# A nanobody against a DUF4258 protein

The target is a DUF4258 domain-containing protein from Hyphomicrobiales, possibly a single domain of it. The site combines several strands with neighbouring loops and a helix.

Target sequence: MSNILRRVQTLVRSGDYIVSRHGFRELAADDIVAEEALGGIEAAFVVEEYLESRKEPSVLVLQYDRGGRPIHVMWGVPRNAGRPAILVTAYRPAPERWSNDFKRRLK

Starting nanobody: QVQLQESGGGLVQAGGSLRLSCAASGTTSSIIWSGWYRQAPGKERELVAGISDGGRTNYADSVKGRFTISRDNAKNTVYLQMNSLKPEDTAVYYCAVLEDGGSRDGSFDFYWGQGTQVTVSS

Every structure and binding effect here comes from computation, not measurement. Numbering runs sequentially along each chain, without an antibody scheme. Each mutant carries one nanobody substitution and is compared with the current lead, initially the starting design.

## CDR3 and the edge of CDR1

Phe110His replaces a CDR3 ring that rests on the target's Glu56 and Pro78. Relative to the lead, it is predicted to weaken the association greatly. No reliable pose emerges, perhaps because the smaller, polar imidazole is a poor partner for proline.

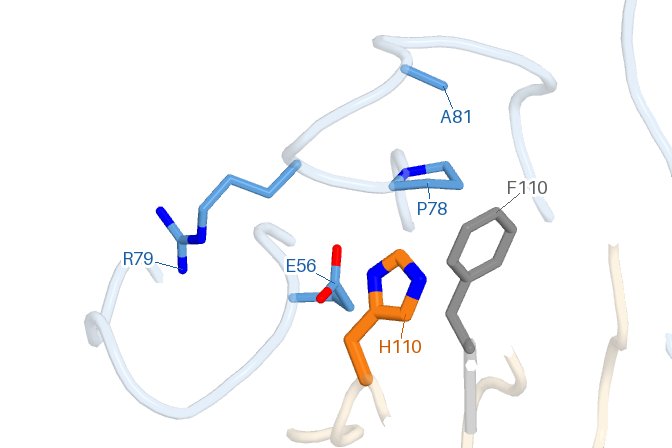
Phe110His beside target Glu56, Pro78, Arg79 and Ala81, with the old side chain gray, the new one orange and target residues blue. These views use one predicted model apiece and draw its polar contacts as dashes; the text goes by what most predictions agree on, which may be fewer bonds.

Arg104Pro removes a CDR3 charge lying close to the target's like-charged Arg97. In the model, this mutant is probably indistinguishable from the lead and is set aside. Proline only grazes target His22, Met74 and Thr89, while binder Asp53 loses its salt bridge to target Arg21, which may offset any relief from repulsion.

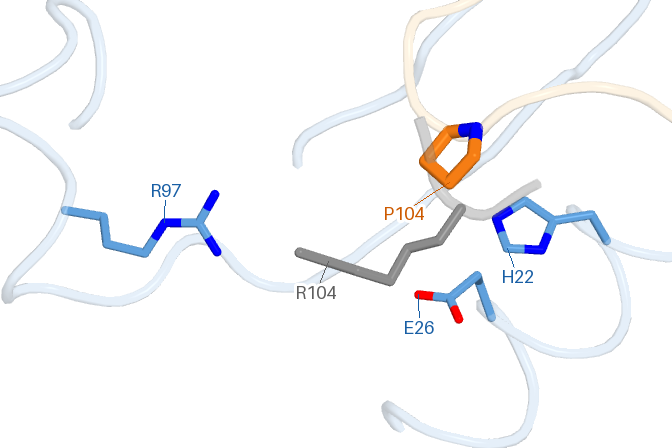
Arg104Pro with target His22, Glu26 and Arg97.

Ser30Gly trims a CDR1 residue that just brushes target Arg21. It is a predicted gain for binding and becomes the current lead. Glycine makes equally little contact, but the backbone of binder Ser29 now hydrogen-bonds to that arginine, suggesting that a more flexible loop can settle against it.

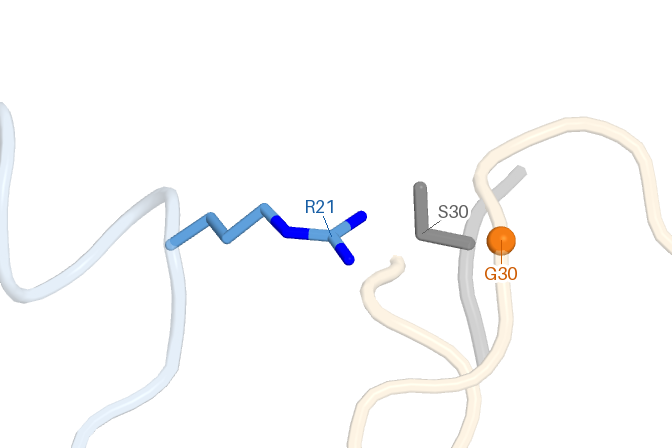
Ser30Gly near target Arg21.

Ser107Leu enlarges a CDR3 residue in light contact with target Arg54 and Val88. The modelled association is much weaker. Leucine lies against target Lys55, the pose shifts, and binder Asp100 loses its hydrogen bond, salt bridge and packing with target Arg21. The extra bulk seems to be accommodated only by moving the nanobody.

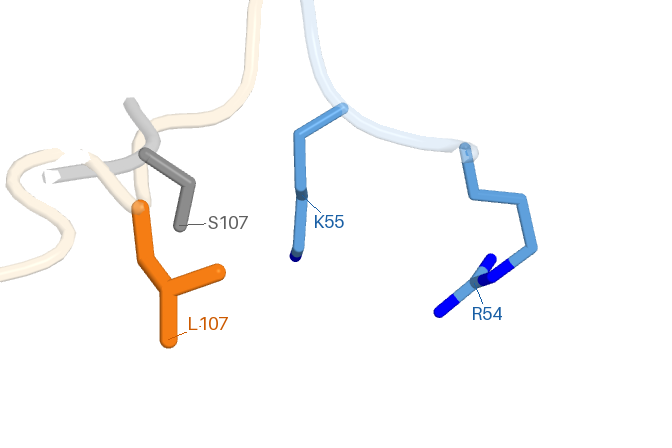
Ser107Leu with target Arg54 and Lys55.

## Around target Ile18 and Arg21

Leu98Val shortens a CDR3 side chain seated on target Ile18 and Ile86. This mutant is probably tighter in the prediction and takes over as lead. Valine keeps both partners, binder Phe110 picks up target Ala81, and binder Asp105 trades a backbone hydrogen bond to target Arg54 for a salt bridge to Lys55. Binder Asp100, however, loses its salt bridge to target Arg21 and its hydrogen bond to His22. The compact hydrophobe may let the loop seat better overall.

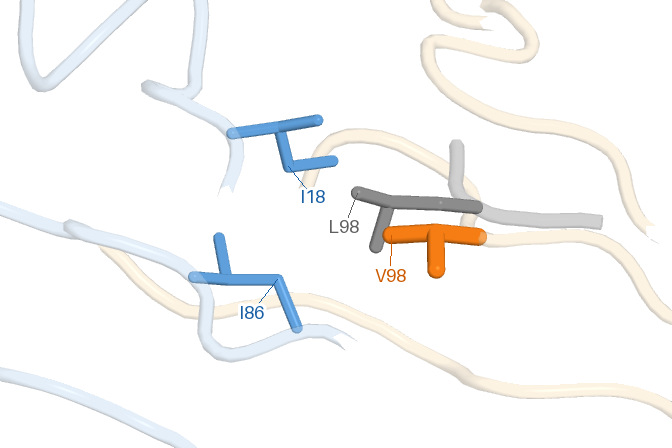
Leu98Val against target Ile18 and Ile86.

Gly30Lys puts a long, positive side chain where glycine skims target Arg21. It is a computed loss for binding. Lysine packs against the arginine, but binder Ser29 loses its hydrogen bond there, and the bridge from binder Asp105 to target Lys55 goes too. Like-charge repulsion and reduced backbone freedom are both plausible costs.

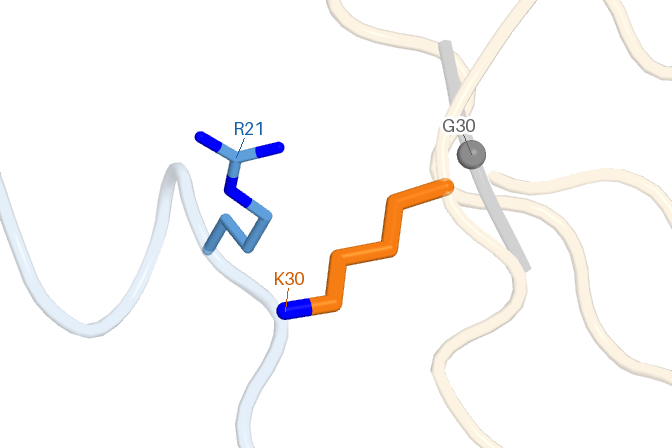
Gly30Lys beside target Arg21.

Asp100Glu lengthens a CDR3 acid that hydrogen-bonds to the backbone of target Arg21. It strengthens the predicted association and is carried forward. Glutamate bonds to the backbones of both Arg21 and His22 and packs against Arg21. The extra methylene probably gives the carboxylate better reach to the amides of this target helix, outweighing the loss of binder Ser29's hydrogen bond and Asp105's salt bridge.

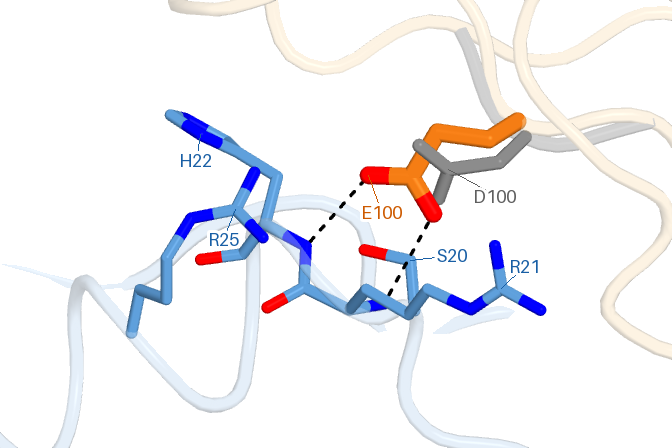
Asp100Glu with target Ser20, Arg21, His22 and Arg25.

## CDR3 on the target's strands

Phe108Arg replaces a ring nestled among target Glu56, Gly76, Val77, Pro78, Ile86 and Val88. The mutant is probably far looser, by the prediction. It yields no dependable pose. Despite the nearby glutamate, this patch is mostly nonpolar and likely a costly place to bury a charge.

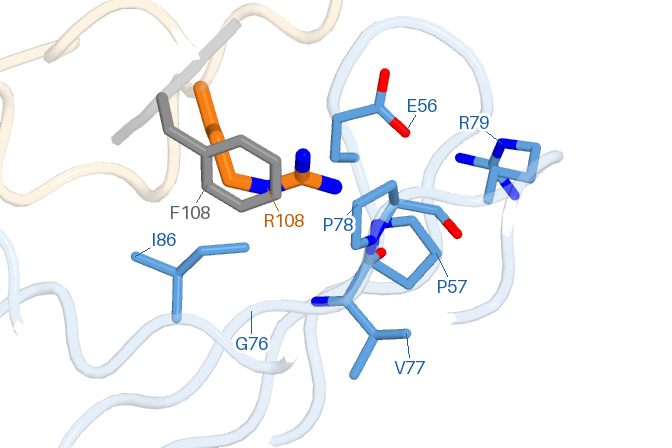
Phe108Arg laid onto the lead's pose, with target Glu56, Gly76, Val77, Pro78 and Ile86.

Phe108His offers the same patch a smaller, polar ring. It is a large predicted loss for binding. Histidine retains only target Ile86 and Val88, and new packing between binder Ser107 and target Lys55 does not compensate. Aromaticity alone appears insufficient without phenylalanine's size and hydrophobicity.

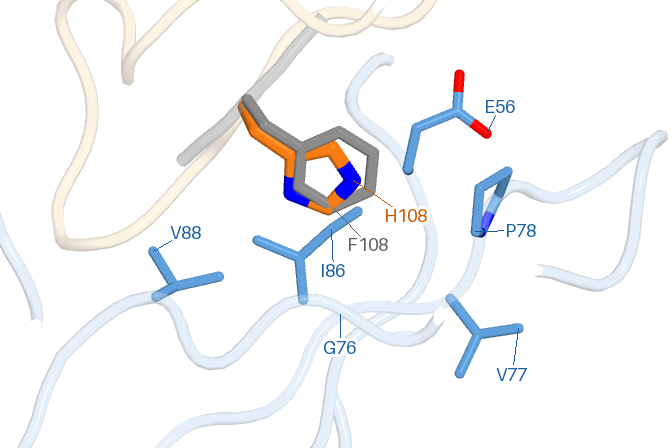
Phe108His among target Glu56, Gly76, Val77, Pro78, Ile86 and Val88.

## CDR1 and position 110

Ser29Asp adds an acid where CDR1 lightly touches target Arg21. It leaves the modelled association about the same and is not kept. The residue hydrogen-bonds to the arginine through its backbone, while binder Phe108 slips off target Val88. The new charge forms no salt bridge, which may be why it adds little.

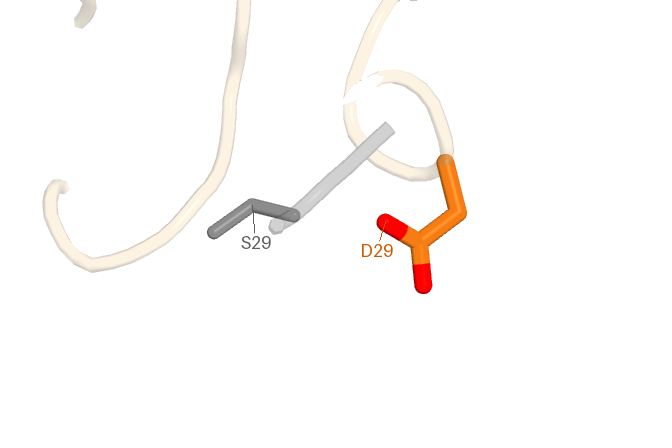
Ser29Asp, with the old binder laid onto the new pose and no target residue near enough to draw.

Phe110Val removes the ring that now lies on target Pro78 and Ala81. The prediction makes this mutant probably much looser than the lead. Valine touches target Glu56 and Pro78 but misses Ala81. Binder Glu100 gains packing on target Ser20 and His22, while binder Val98 leaves target Ile18. As histidine also fared badly, the position seems to need both size and nonpolar character.

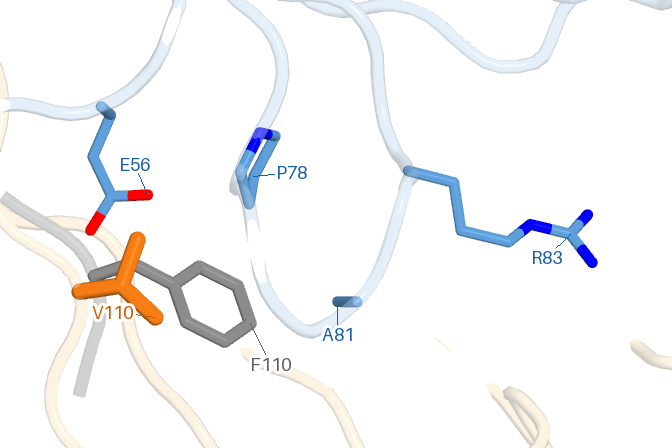
Phe110Val with target Glu56, Pro78, Ala81 and Arg83.

Ile32Glu charges a CDR1 residue packed against target Ile18, Ser20 and Arg21. It is predicted to be roughly binding-neutral, so isoleucine stays. Glutamate gives up Ile18, as does binder Val98, but hydrogen-bonds to the Arg21 backbone. Binder Glu100 swaps its hydrogen bond and packing at that arginine for a salt bridge, binder Ser29 bonds to it again, and binder Asp109 pairs with target Lys55. Polar gains apparently balance lost packing.

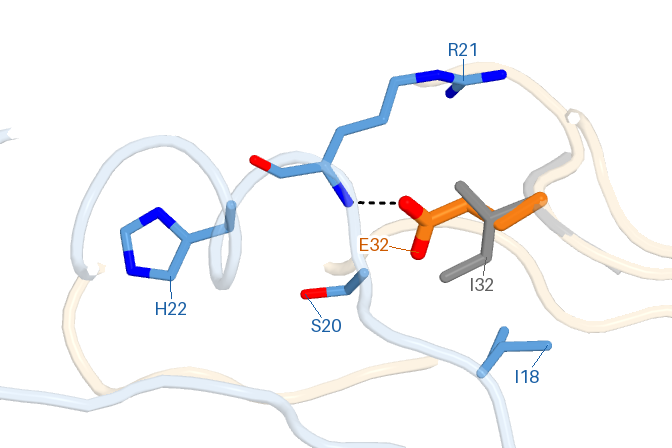
Ile32Glu with target Ile18, Ser20, Arg21 and His22.

Phe110Tyr adds a hydroxyl to the ring on target Pro78 and Ala81. It sharply weakens the computed association. Tyrosine keeps both partners, binder Ser29 regains its bond to target Arg21, and binder Val98 loses target Ile18. These changes hardly explain so large a drop, though the hydroxyl may be poorly accommodated.

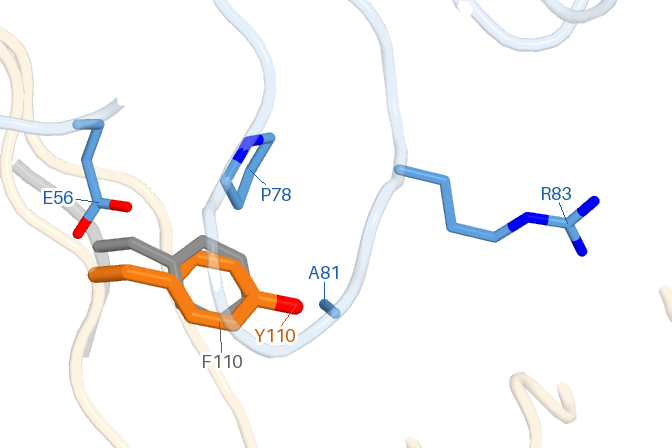
Phe110Tyr with target Glu56, Pro78, Ala81 and Arg83.

## CDR2 and CDR3

Arg56Asn shortens a CDR2 residue that hydrogen-bonds to the backbones of target Gly15 and Tyr17 and packs on the latter. In the model, the mutant is probably no different from the lead, which stands. Asparagine has no persistent target contact, and binder Val98 loses target Ile18. The arginine's bonds may be worth little more than bonds to water.

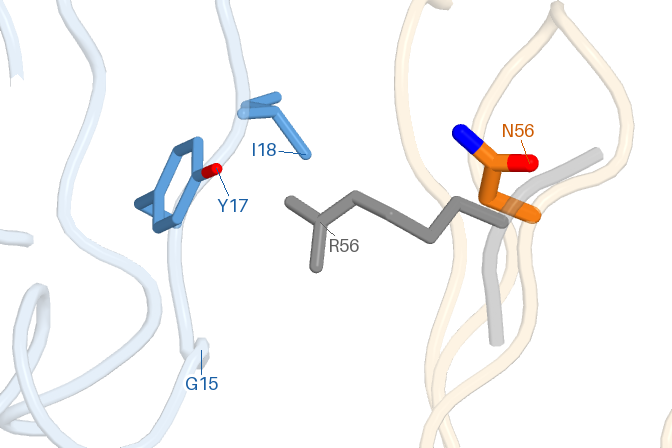
Arg56Asn with target Gly15, Tyr17 and Ile18.

Arg104Pro returns, now replacing an arginine that only grazes target His22. It is a predicted gain for binding and becomes the lead. Position 104 makes a backbone hydrogen bond to that histidine, although binder Phe108 loses target Val88. Proline may stiffen CDR3 in a useful shape. Since it was neutral earlier, its benefit seems to depend on the intervening substitutions, though which ones is unresolved.

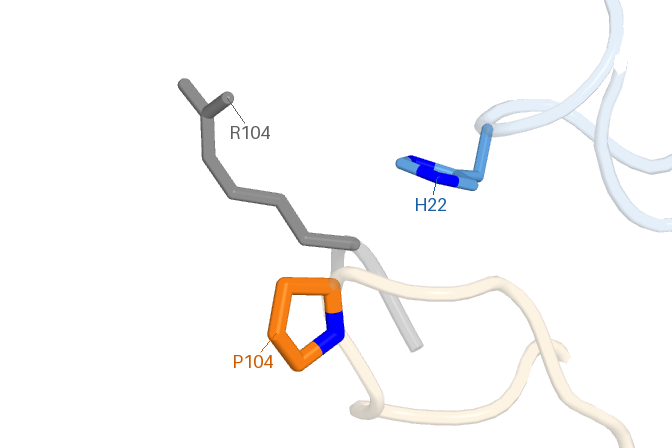
Arg104Pro beside target His22.

Phe108Tyr adds a hydroxyl to the ring contacting target Glu56, Gly76, Val77, Pro78 and Ile86. It weakens the predicted association and is dropped. Tyrosine keeps most of that packing, reaches target Val88 and hydrogen-bonds to the backbones of target Pro57 and Val77. Those bonds may not repay the cost of burying a polar group, consistent with the heavier losses for histidine and arginine.

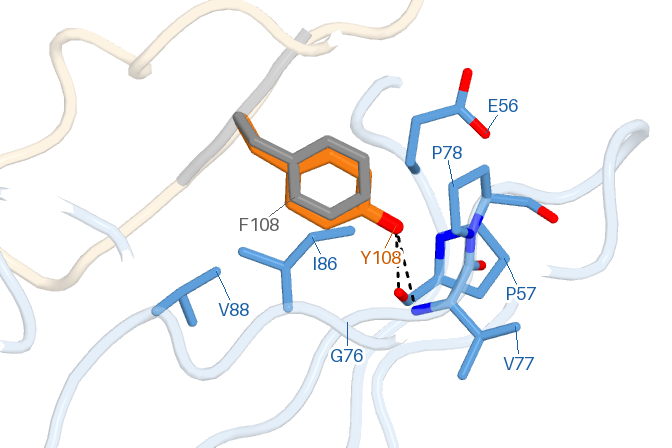
Phe108Tyr with target Glu56, Pro57, Gly76, Val77, Pro78, Ile86 and Val88.

## What the target wants

The best design combines Ser30Gly, Leu98Val, Asp100Glu and Arg104Pro. Its interface is modelled with confidence, and it is predicted to bind far better than the starting nanobody.

Final nanobody: QVQLQESGGGLVQAGGSLRLSCAASGTTSGIIWSGWYRQAPGKERELVAGISDGGRTNYADSVKGRFTISRDNAKNTVYLQMNSLKPEDTAVYYCAVVEEGGSPDGSFDFYWGQGTQVTVSS

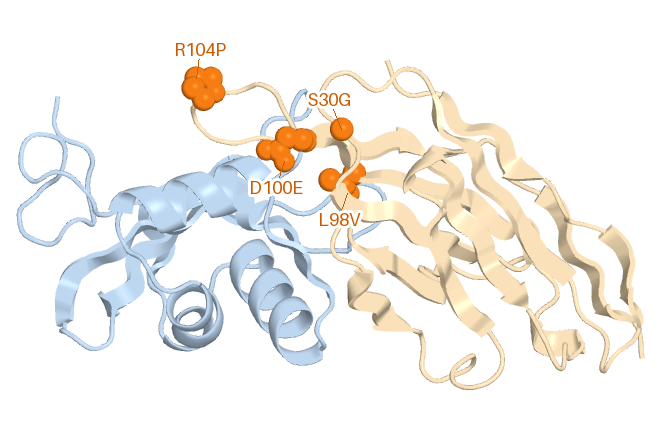
The final complex, with the target pale blue, the nanobody pale orange and side chains that differ from the start as orange spheres.

The predictions favor phenylalanine at binder positions 108 and 110, covering the largely nonpolar target surface around Gly76, Pro78, Ala81 and Ile86. They prefer a compact valine at binder position 98 against target Ile18 and Ile86. At the target's Arg21 and His22, they favor binder Glu100 for reach to the backbone, a flexible Gly30 and, with these other changes present, Pro104.

Binder Trp33, Tyr37, Leu47, Asp53, Asn58 and Trp112 also contact the target but remain untested. Binder positions 29, 32 and 56 each tolerate the one alternative tried. The predictions argue against smaller or more polar replacements for either phenylalanine, even tyrosine, against leucine's bulk at binder position 107, and against lysine at binder position 30, beside the target's Arg21.